# A nanobody against an FeS cluster biogenesis domain-containing protein

The surface this nanobody covers is built largely from β-strands and their adjoining loops, with hydrophobic side chains set among polar and charged ones. It belongs to an FeS cluster biogenesis domain-containing protein from Bacillaceae. Every structure and binding effect described here comes from a prediction model, so each is a plausible estimate rather than a measurement.

Target sequence: MKVHFTELAKDQLDSYYNEHQQQAGLQLLYDTDGCGCSVDGVFILTIQDEQEHVDMELSSNYRPVGIESRHAVFLDEEMTVDFLPKYQTFMLKSDQQIINPRMRFVSRRENDGEET

Starting nanobody: QVQLQESGGGLVQAGGSLRLSCAASGGTVSTYNMGWFRQAPGKEREFVAASFRDIDLTYYADSVRGRFTISRDNAKNTVYLEMNSLKPEDTAVYYCAAWVSPIVRLSGQGSADFWGQGTQVTVSS

Predicted structure:
């Protein structure tokens, strides 16, 4: 499985990584709570840490990207993370579908009253 | 159950413009993701444009980005597709679509929960 980050997505994430001196990879986290979403979960983008939840790494043109392997069924073999400046949001898509049209980036280290 | 009716198709020369309309009945457009798909003969129905509910976001297929604009008029319970700089490759039956899932399949009839009957757009050179 592969994830391609657009130049706009890299630029947006680089601002966070440089400001926080972050070195860790990324995670596509299937989130079923804390976002006000439907009963079905959505993917969010977050900083990968050493937690045991991540058991599968994706090929990436940017930073390492991890997932829980049980959630791979909701994803495609080749995906794109884009950033939409007009909407100030990430998008997760493939050639076959739009997986999340408005994907949040959530830092796990900055738990300022928000659930991870 | 929502019912969708397209109108505004027709014959136009390359470089021309058309505006398609999709009138909804039996349901409210603001409660759905709304979009346009198109189908050329012998091909799968393919994604053209979406207007996602609740997040005020529009998204376009690469082949139409910058030329087509999707919009809503909630007071008229209607969705529009404004098509500019039309090309012969845009020739297809255009379908209005409604769905509730945040996921959008970019091809096939399983991409939406409800479909209109379609309106023919023919672009001649």
């Amino acid at each position: 499985m592969k994830v391609h980050f657009t130049e706009l997505a890299k630029d947006q994430l680089d601002s966070y990584y440089n400001e926080h001196q972050q070195q860790a990879g990324l995670q596509l986290l299937y989130d079923t709570d804390g976002c006000g979403c439907s009963v079905d979960g959505v993917f969010i983008l977050t900083i990968q840490d050493e937690q045991e939840h991540v058991d599968m790494e994706l090929s990436s043109n940017y930073r390492p990207v991890g997932i829980e392997s049980r959630h791979a069924v909701f994803l495609d073999e080749e995906m794109t993370v884009d950033f939409l400046p007009k909407y100030q949001t990430f998008m997760l898509k493939s050639d076959q579908q739009i997986i999340n049209p408005r994907m949040r980036f959530v830092s796990r280290r900055e738990n300022d009253g928000e659930e991870t | 159950q929502v019912q969708l009716q397209e109108s505004g198709g027709g014959l136009v020369q390359a470089g021309g413009s058309l505006r398609l309309s999709c009138a909804a009945s039996g349901g409210t457009v603001s409660t759905y993701n709304m979009g346009w798909f198109r189908q050329a003969p012998g091909k799968e129905r393919e994604f053209v444009a979406a207007s996602f509910r609740d997040i005020d976001l529009t998204y376009y297929a690469d082949s139409v980005r910058g030329r087509f604009t999707i919009s809503r008029d909630n007071a008229k319970n209607t969705v529009y597709l404004e098509m500019n700089s039309l090309k012969p490759e845009d020739t297809a039956v255009y379908y209005c679509a409604a769905w509730v899932s945040p996921i959008v399949r970019l091809s096939g009839q399983g991409s939406a929960d409800f479909w209109g009957q379609g309106t023919q757009v023919t672009v001649s050179s």

Residues are numbered sequentially along each chain, without an antibody numbering scheme. At the start, the binder's CDR2 lies against target Y87, M91, K93, I98, P101 and R102, while its CDR3 runs alongside target Q96 to I99. Each mutant is compared with the parent, meaning the best design so far, and swaps always refer to the binder.

## V104F

With V104F, predicted affinity falls sharply. The parent's V104, in CDR3, forms a main-chain hydrogen bond with target I98 and also rests against that residue. The mutant cannot be placed reliably on the target, so its contacts are unknown. A rigid aromatic ring may be too bulky where the two backbones come so close.

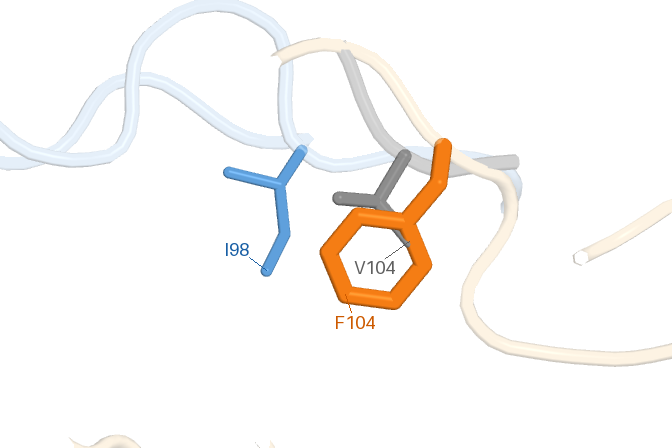
V104F beside target I98, with the old side chain in gray, the new one in orange and the target in blue. Dashes in these pictures mark polar contacts in a single prediction; the text counts only contacts that most of the models share.

## L57Y

The CDR2 swap L57Y is computed to be unfavorable. Leucine lies against the ring of target Y87, whereas the tyrosine mutant yields no dependable binding geometry. The larger, hydroxyl-tipped side chain may fit this spot less well, and the parent keeps L57.

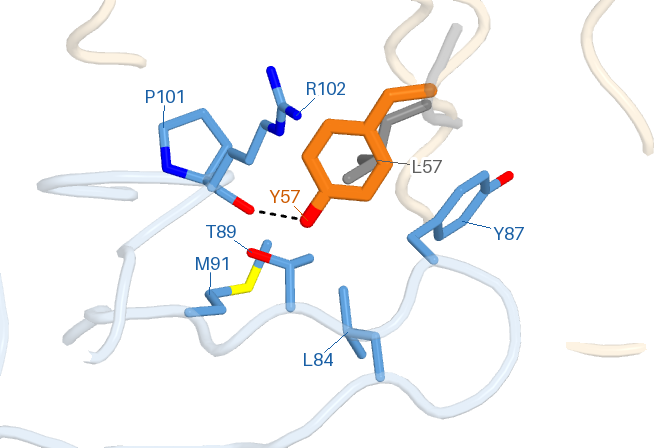
L57Y among target L84, Y87, T89, M91, P101 and R102.

## V104M

V104M is predicted to bind more tightly and becomes the parent. Methionine preserves both the backbone hydrogen bond and the nonpolar contact with target I98, while binder I55 gains a contact with target P101. A flexible, unbranched chain may adapt to I98 as a ring cannot, although the nearly unchanged contacts do little to explain the gain.

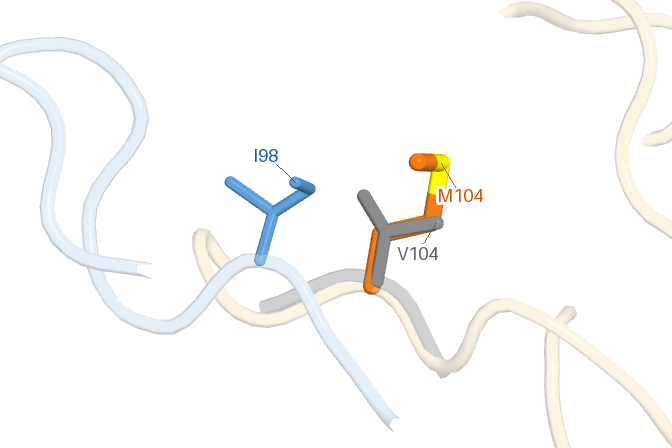
V104M next to target I98.

## L57F and Y59F

Together, L57F and Y59F underperform in silico by a wide margin. F57 reaches beyond target Y87 to L84, P101 and R102. F59 still lies against target M91 and I98, but without a hydroxyl it loses the hydrogen bond to K93, and binder I55 lets go of target P101. The missing bond, the bulkier residue at 57, or both could be responsible.

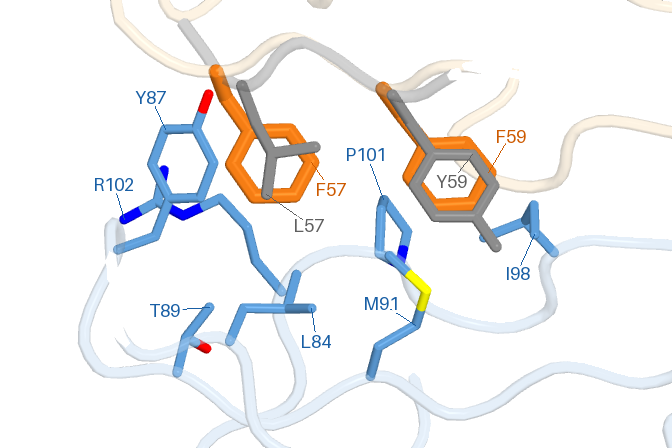
L57F and Y59F with target L84, Y87, T89, M91, I98, P101 and R102.

## F52M

Predicted binding is much weaker with F52M. In the parent, F52 of CDR2 sits against target P101, a common pairing of an aromatic face with a proline ring. With methionine, the model settles on no trustworthy arrangement, which suggests that hydrophobicity alone cannot replace the flat, rigid ring.

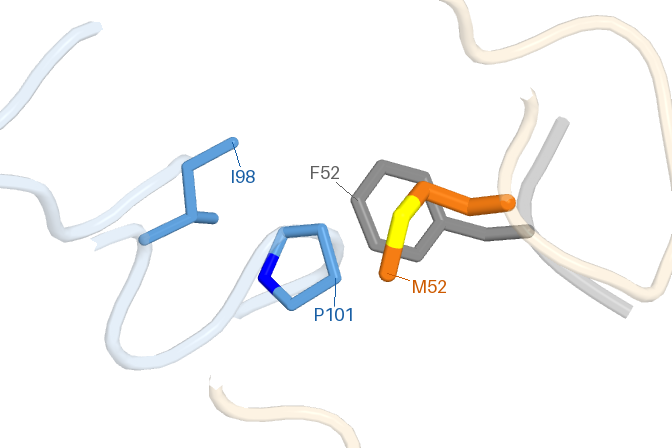
F52M near target I98 and P101.

## F52M and D56N

The pair F52M and D56N is also computed to be strongly unfavorable. It removes the ring that meets target P101 and neutralizes an aspartate that only grazes Y87. The complex is again too uncertain to interpret. Because F52M alone has a similar effect, all that can be said of D56N is that it offers no rescue.

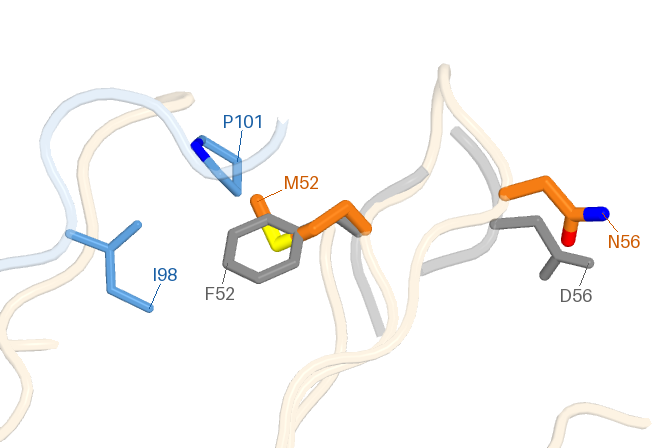
F52M and D56N, shown with target I98 and P101.

## L57Q

L57Q is predicted to bind far more weakly. Glutamine puts a polar amide where leucine offers hydrocarbon to target Y87, and no reliable docked structure emerges. Taken with the tyrosine result, this suggests that the position wants a side chain both nonpolar and moderate in size.

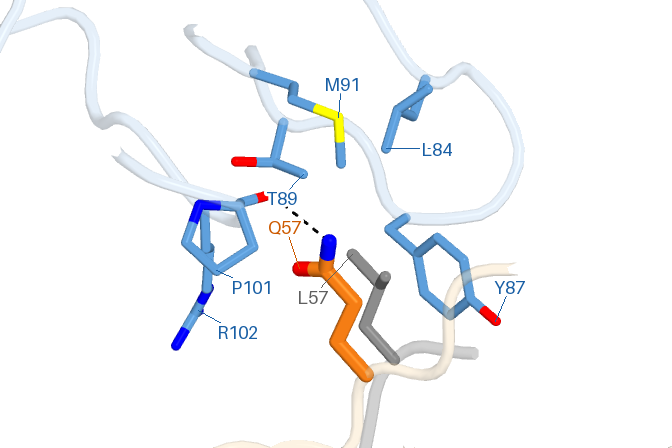
L57Q surrounded by target L84, Y87, T89, M91, P101 and R102.

## R105N

Predicted affinity falls steeply with R105N. The parent's R105, in CDR3, only brushes target Q96 and Q97, yet the mutant's placement becomes uncertain. Direct contacts do not explain this. Arginine might support the loop's shape or supply a useful charge, and it is retained.

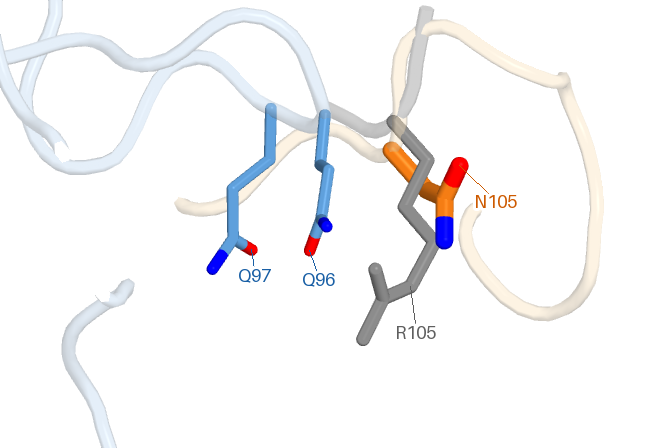
R105N alongside target Q96 and Q97.

## D54E and T58L

The mutant carrying D54E and T58L outperforms the parent in silico, and both swaps are carried forward. D54 has no stable partner on the target, but glutamate, one methylene longer, forms a salt bridge with R102. Leucine at 58 gives up threonine's side-chain hydrogen bond to target Y87 while keeping the one made by the backbone.

Nearby, binder L57 gains target L84, and binder I55 loses target P101. The salt bridge is an attractive explanation, but neither swap is tested alone, so the credit stays with the pair.

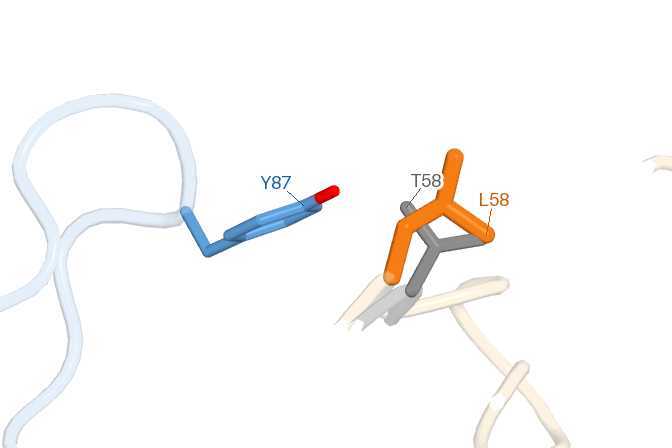
T58L beside target Y87.

## I103R

With I103R, predicted binding is stronger, and this mutant takes over as the parent. Isoleucine makes only glancing contact with target Q97, I98 and I99. Arginine lies along Q97 and I99, and hydrogen-bonds to Q97 and to the backbone of target F74. Binder F52 also regains a contact with target I98 that it has in the starting design.

Arginine seems to suit this mixed surface because its aliphatic stem can cover nonpolar atoms while its guanidinium tip reaches hydrogen-bond acceptors farther away.

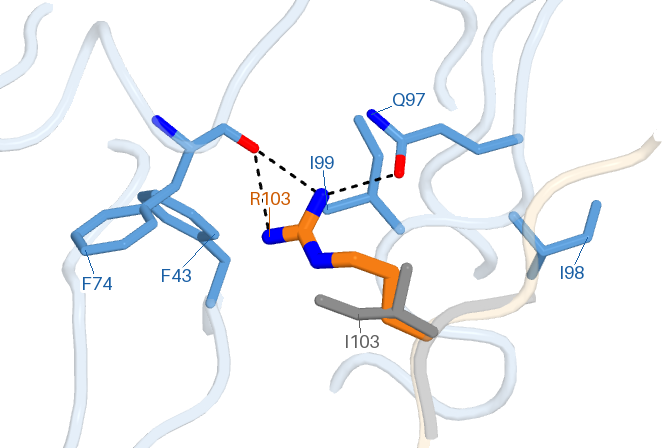
I103R with target F43, F74, Q97, I98 and I99.

## M104V and R105P

Combining M104V with R105P makes predicted binding much weaker. V104 keeps the backbone hydrogen bond to target I98 but not the packing against it, and P105, like arginine, only skims Q96 and Q97.

Other CDR3 contacts shift as well. R103 loses its hold on target Q97 and leans on F74, P102 leaves target V42, and S107 gains a hydrogen bond to target Q96. Proline restricts backbone geometry and could cause such a rearrangement, but this mutant cannot separate the two swaps.

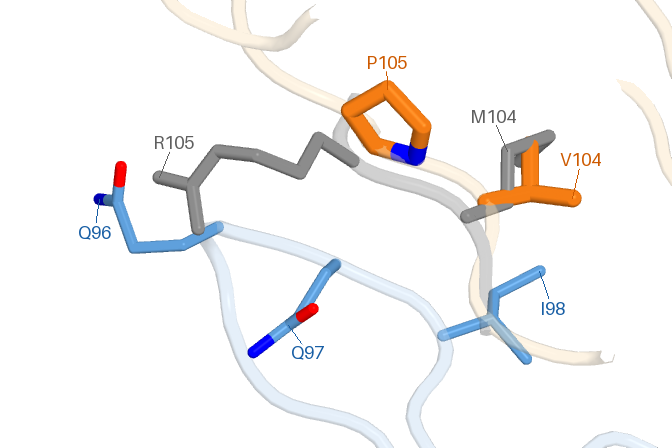
M104V and R105P opposite target Q96, Q97 and I98.

## L57Y in the current parent

In this background, L57Y underperforms in silico, as it did earlier. Leucine contacts target L84 and Y87. Tyrosine keeps these, extends to T89, P101 and R102, and hydrogen-bonds to the backbone of P101. However, binder F52 loses target I98 and binder I55 loses target Y87. The ring appears to gain its contacts at its neighbors' expense, and L57 stays.

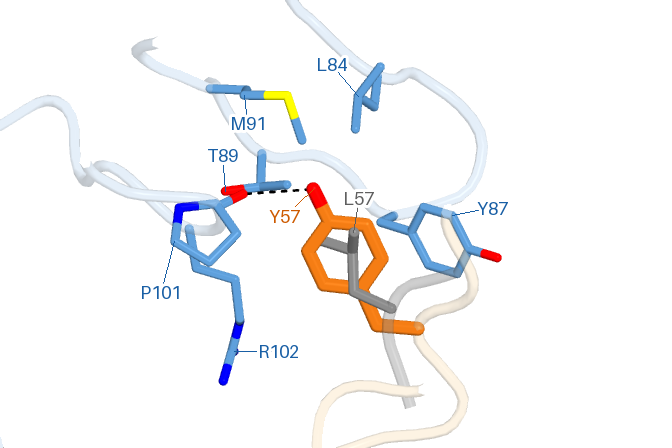
L57Y amid target L84, Y87, T89, M91, P101 and R102.

## M104V

On its own, M104V leaves predicted affinity essentially unchanged, and the parent keeps methionine. Both residues make the backbone hydrogen bond to target I98 and nestle against it. Methionine's earlier advantage therefore seems to depend on the background. The result also points to proline as the likely cause of the large loss with M104V and R105P.

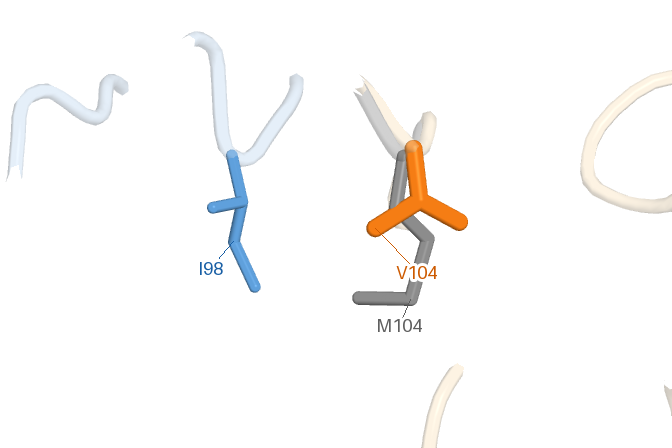
M104V against target I98.

## L106A

L106A is predicted to bind more weakly and is set aside. Leucine in this CDR3 position spans target Q96, Q97 and I98. Alanine preserves the main-chain hydrogen bond and contact with Q96 but is too short to reach the other two. The loss suggests that side-chain coverage adds to what the backbone provides.

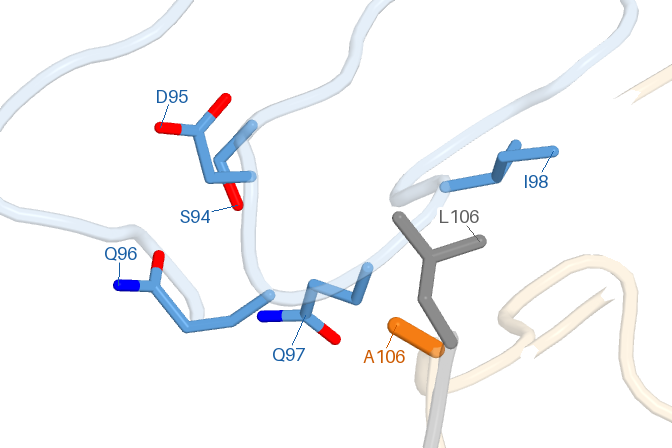
L106A near target S94, D95, Q96, Q97 and I98.

## R103F and R105Y

Predicted affinity falls a long way with R103F and R105Y. F103 still contacts target I99, but it loses the packing against Q97 and cannot make arginine's hydrogen bonds to Q97 and the F74 backbone. Y105 settles against target Q97, where arginine has only a light touch. The lost hydrogen bonds are a plausible cause, but position 105 is sensitive in its own right, so either swap may contribute.

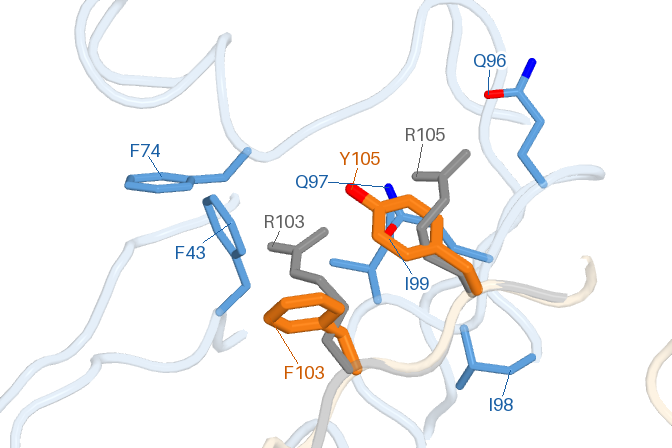
R103F and R105Y with target F43, F74, Q96, Q97, I98 and I99.

## D56E

D56E is computed to be about neutral, and the parent retains D56. Either acid makes only marginal contact with target Y87. The charge is the same and the longer chain finds no new partner, which fits a position at the fringe of the interface.

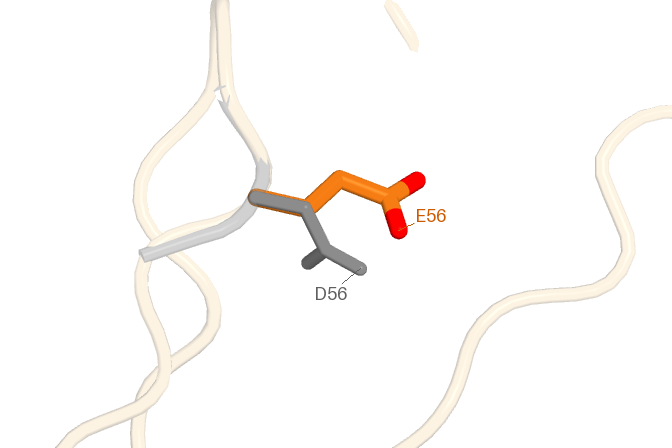
D56E, with no target residue close enough to be drawn.

## L58E and M104Q

The combination of L58E and M104Q is computed to be strongly unfavorable. E58 keeps the backbone hydrogen bond to target Y87, and Q104 keeps both the backbone bond and the packing with target I98, so the contacts do not account for the loss. Burying an amide against isoleucine, or adding a charge at 58, could carry a desolvation cost, but neither effect is isolated.

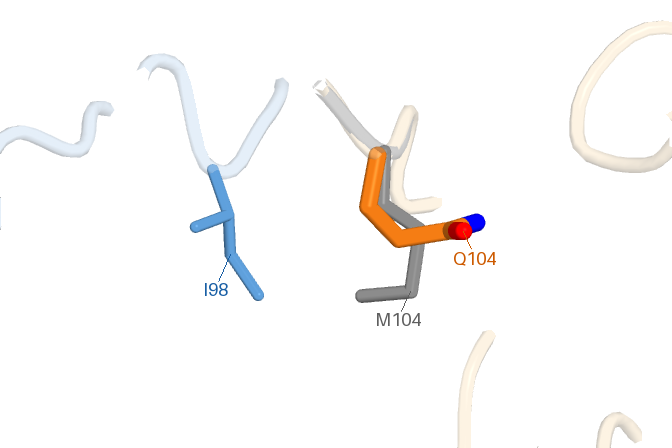
M104Q beside target I98.

## The final design

The best design carries D54E, T58L, I103R and V104M. It is predicted to bind far more tightly than the starting nanobody, and its interface is modelled with confidence.

Final nanobody: QVQLQESGGGLVQAGGSLRLSCAASGGTVSTYNMGWFRQAPGKEREFVAASFREIDLLYYADSVRGRFTISRDNAKNTVYLEMNSLKPEDTAVYYCAAWVSPRMRLSGQGSADFWGQGTQVTVSS

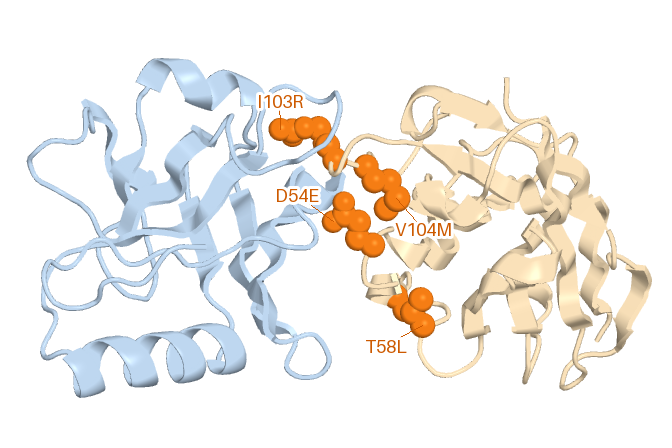
The whole final complex, with the target in pale blue, the binder in pale orange and the side chains that differ from the start as orange spheres.

## What this target wants from a binder

The predictions favor a CDR3 that pairs its backbone with target Q96 and I98 and covers that stretch with aliphatic side chains: methionine or valine at 104, and leucine at 106. Position 103 is best served by arginine, which reaches target Q97 and the F74 backbone, while binder P102 rests on target V39 and V42. Arginine is also worth keeping at 105, despite its slight contact.

In CDR2, they favor an aromatic ring at 52 against target I98 and P101, and leucine at 57 against L84 and Y87. Binder Y59 covers target M91 and I98 and bonds to K93, though its hydroxyl is never tested alone. E54, which bridges to target R102, and L58, whose backbone bonds to Y87, are favored as a pair. Position 56 accepts either acid.

The predictions argue against aromatic or polar residues at 57, phenylalanine at 104, methionine at 52, alanine at 106, and asparagine or proline at 105. E58 with Q104, and F103 with Y105, are disfavored as combinations. Above all, they warn against enlarging a side chain for extra contacts when its neighbors lose theirs.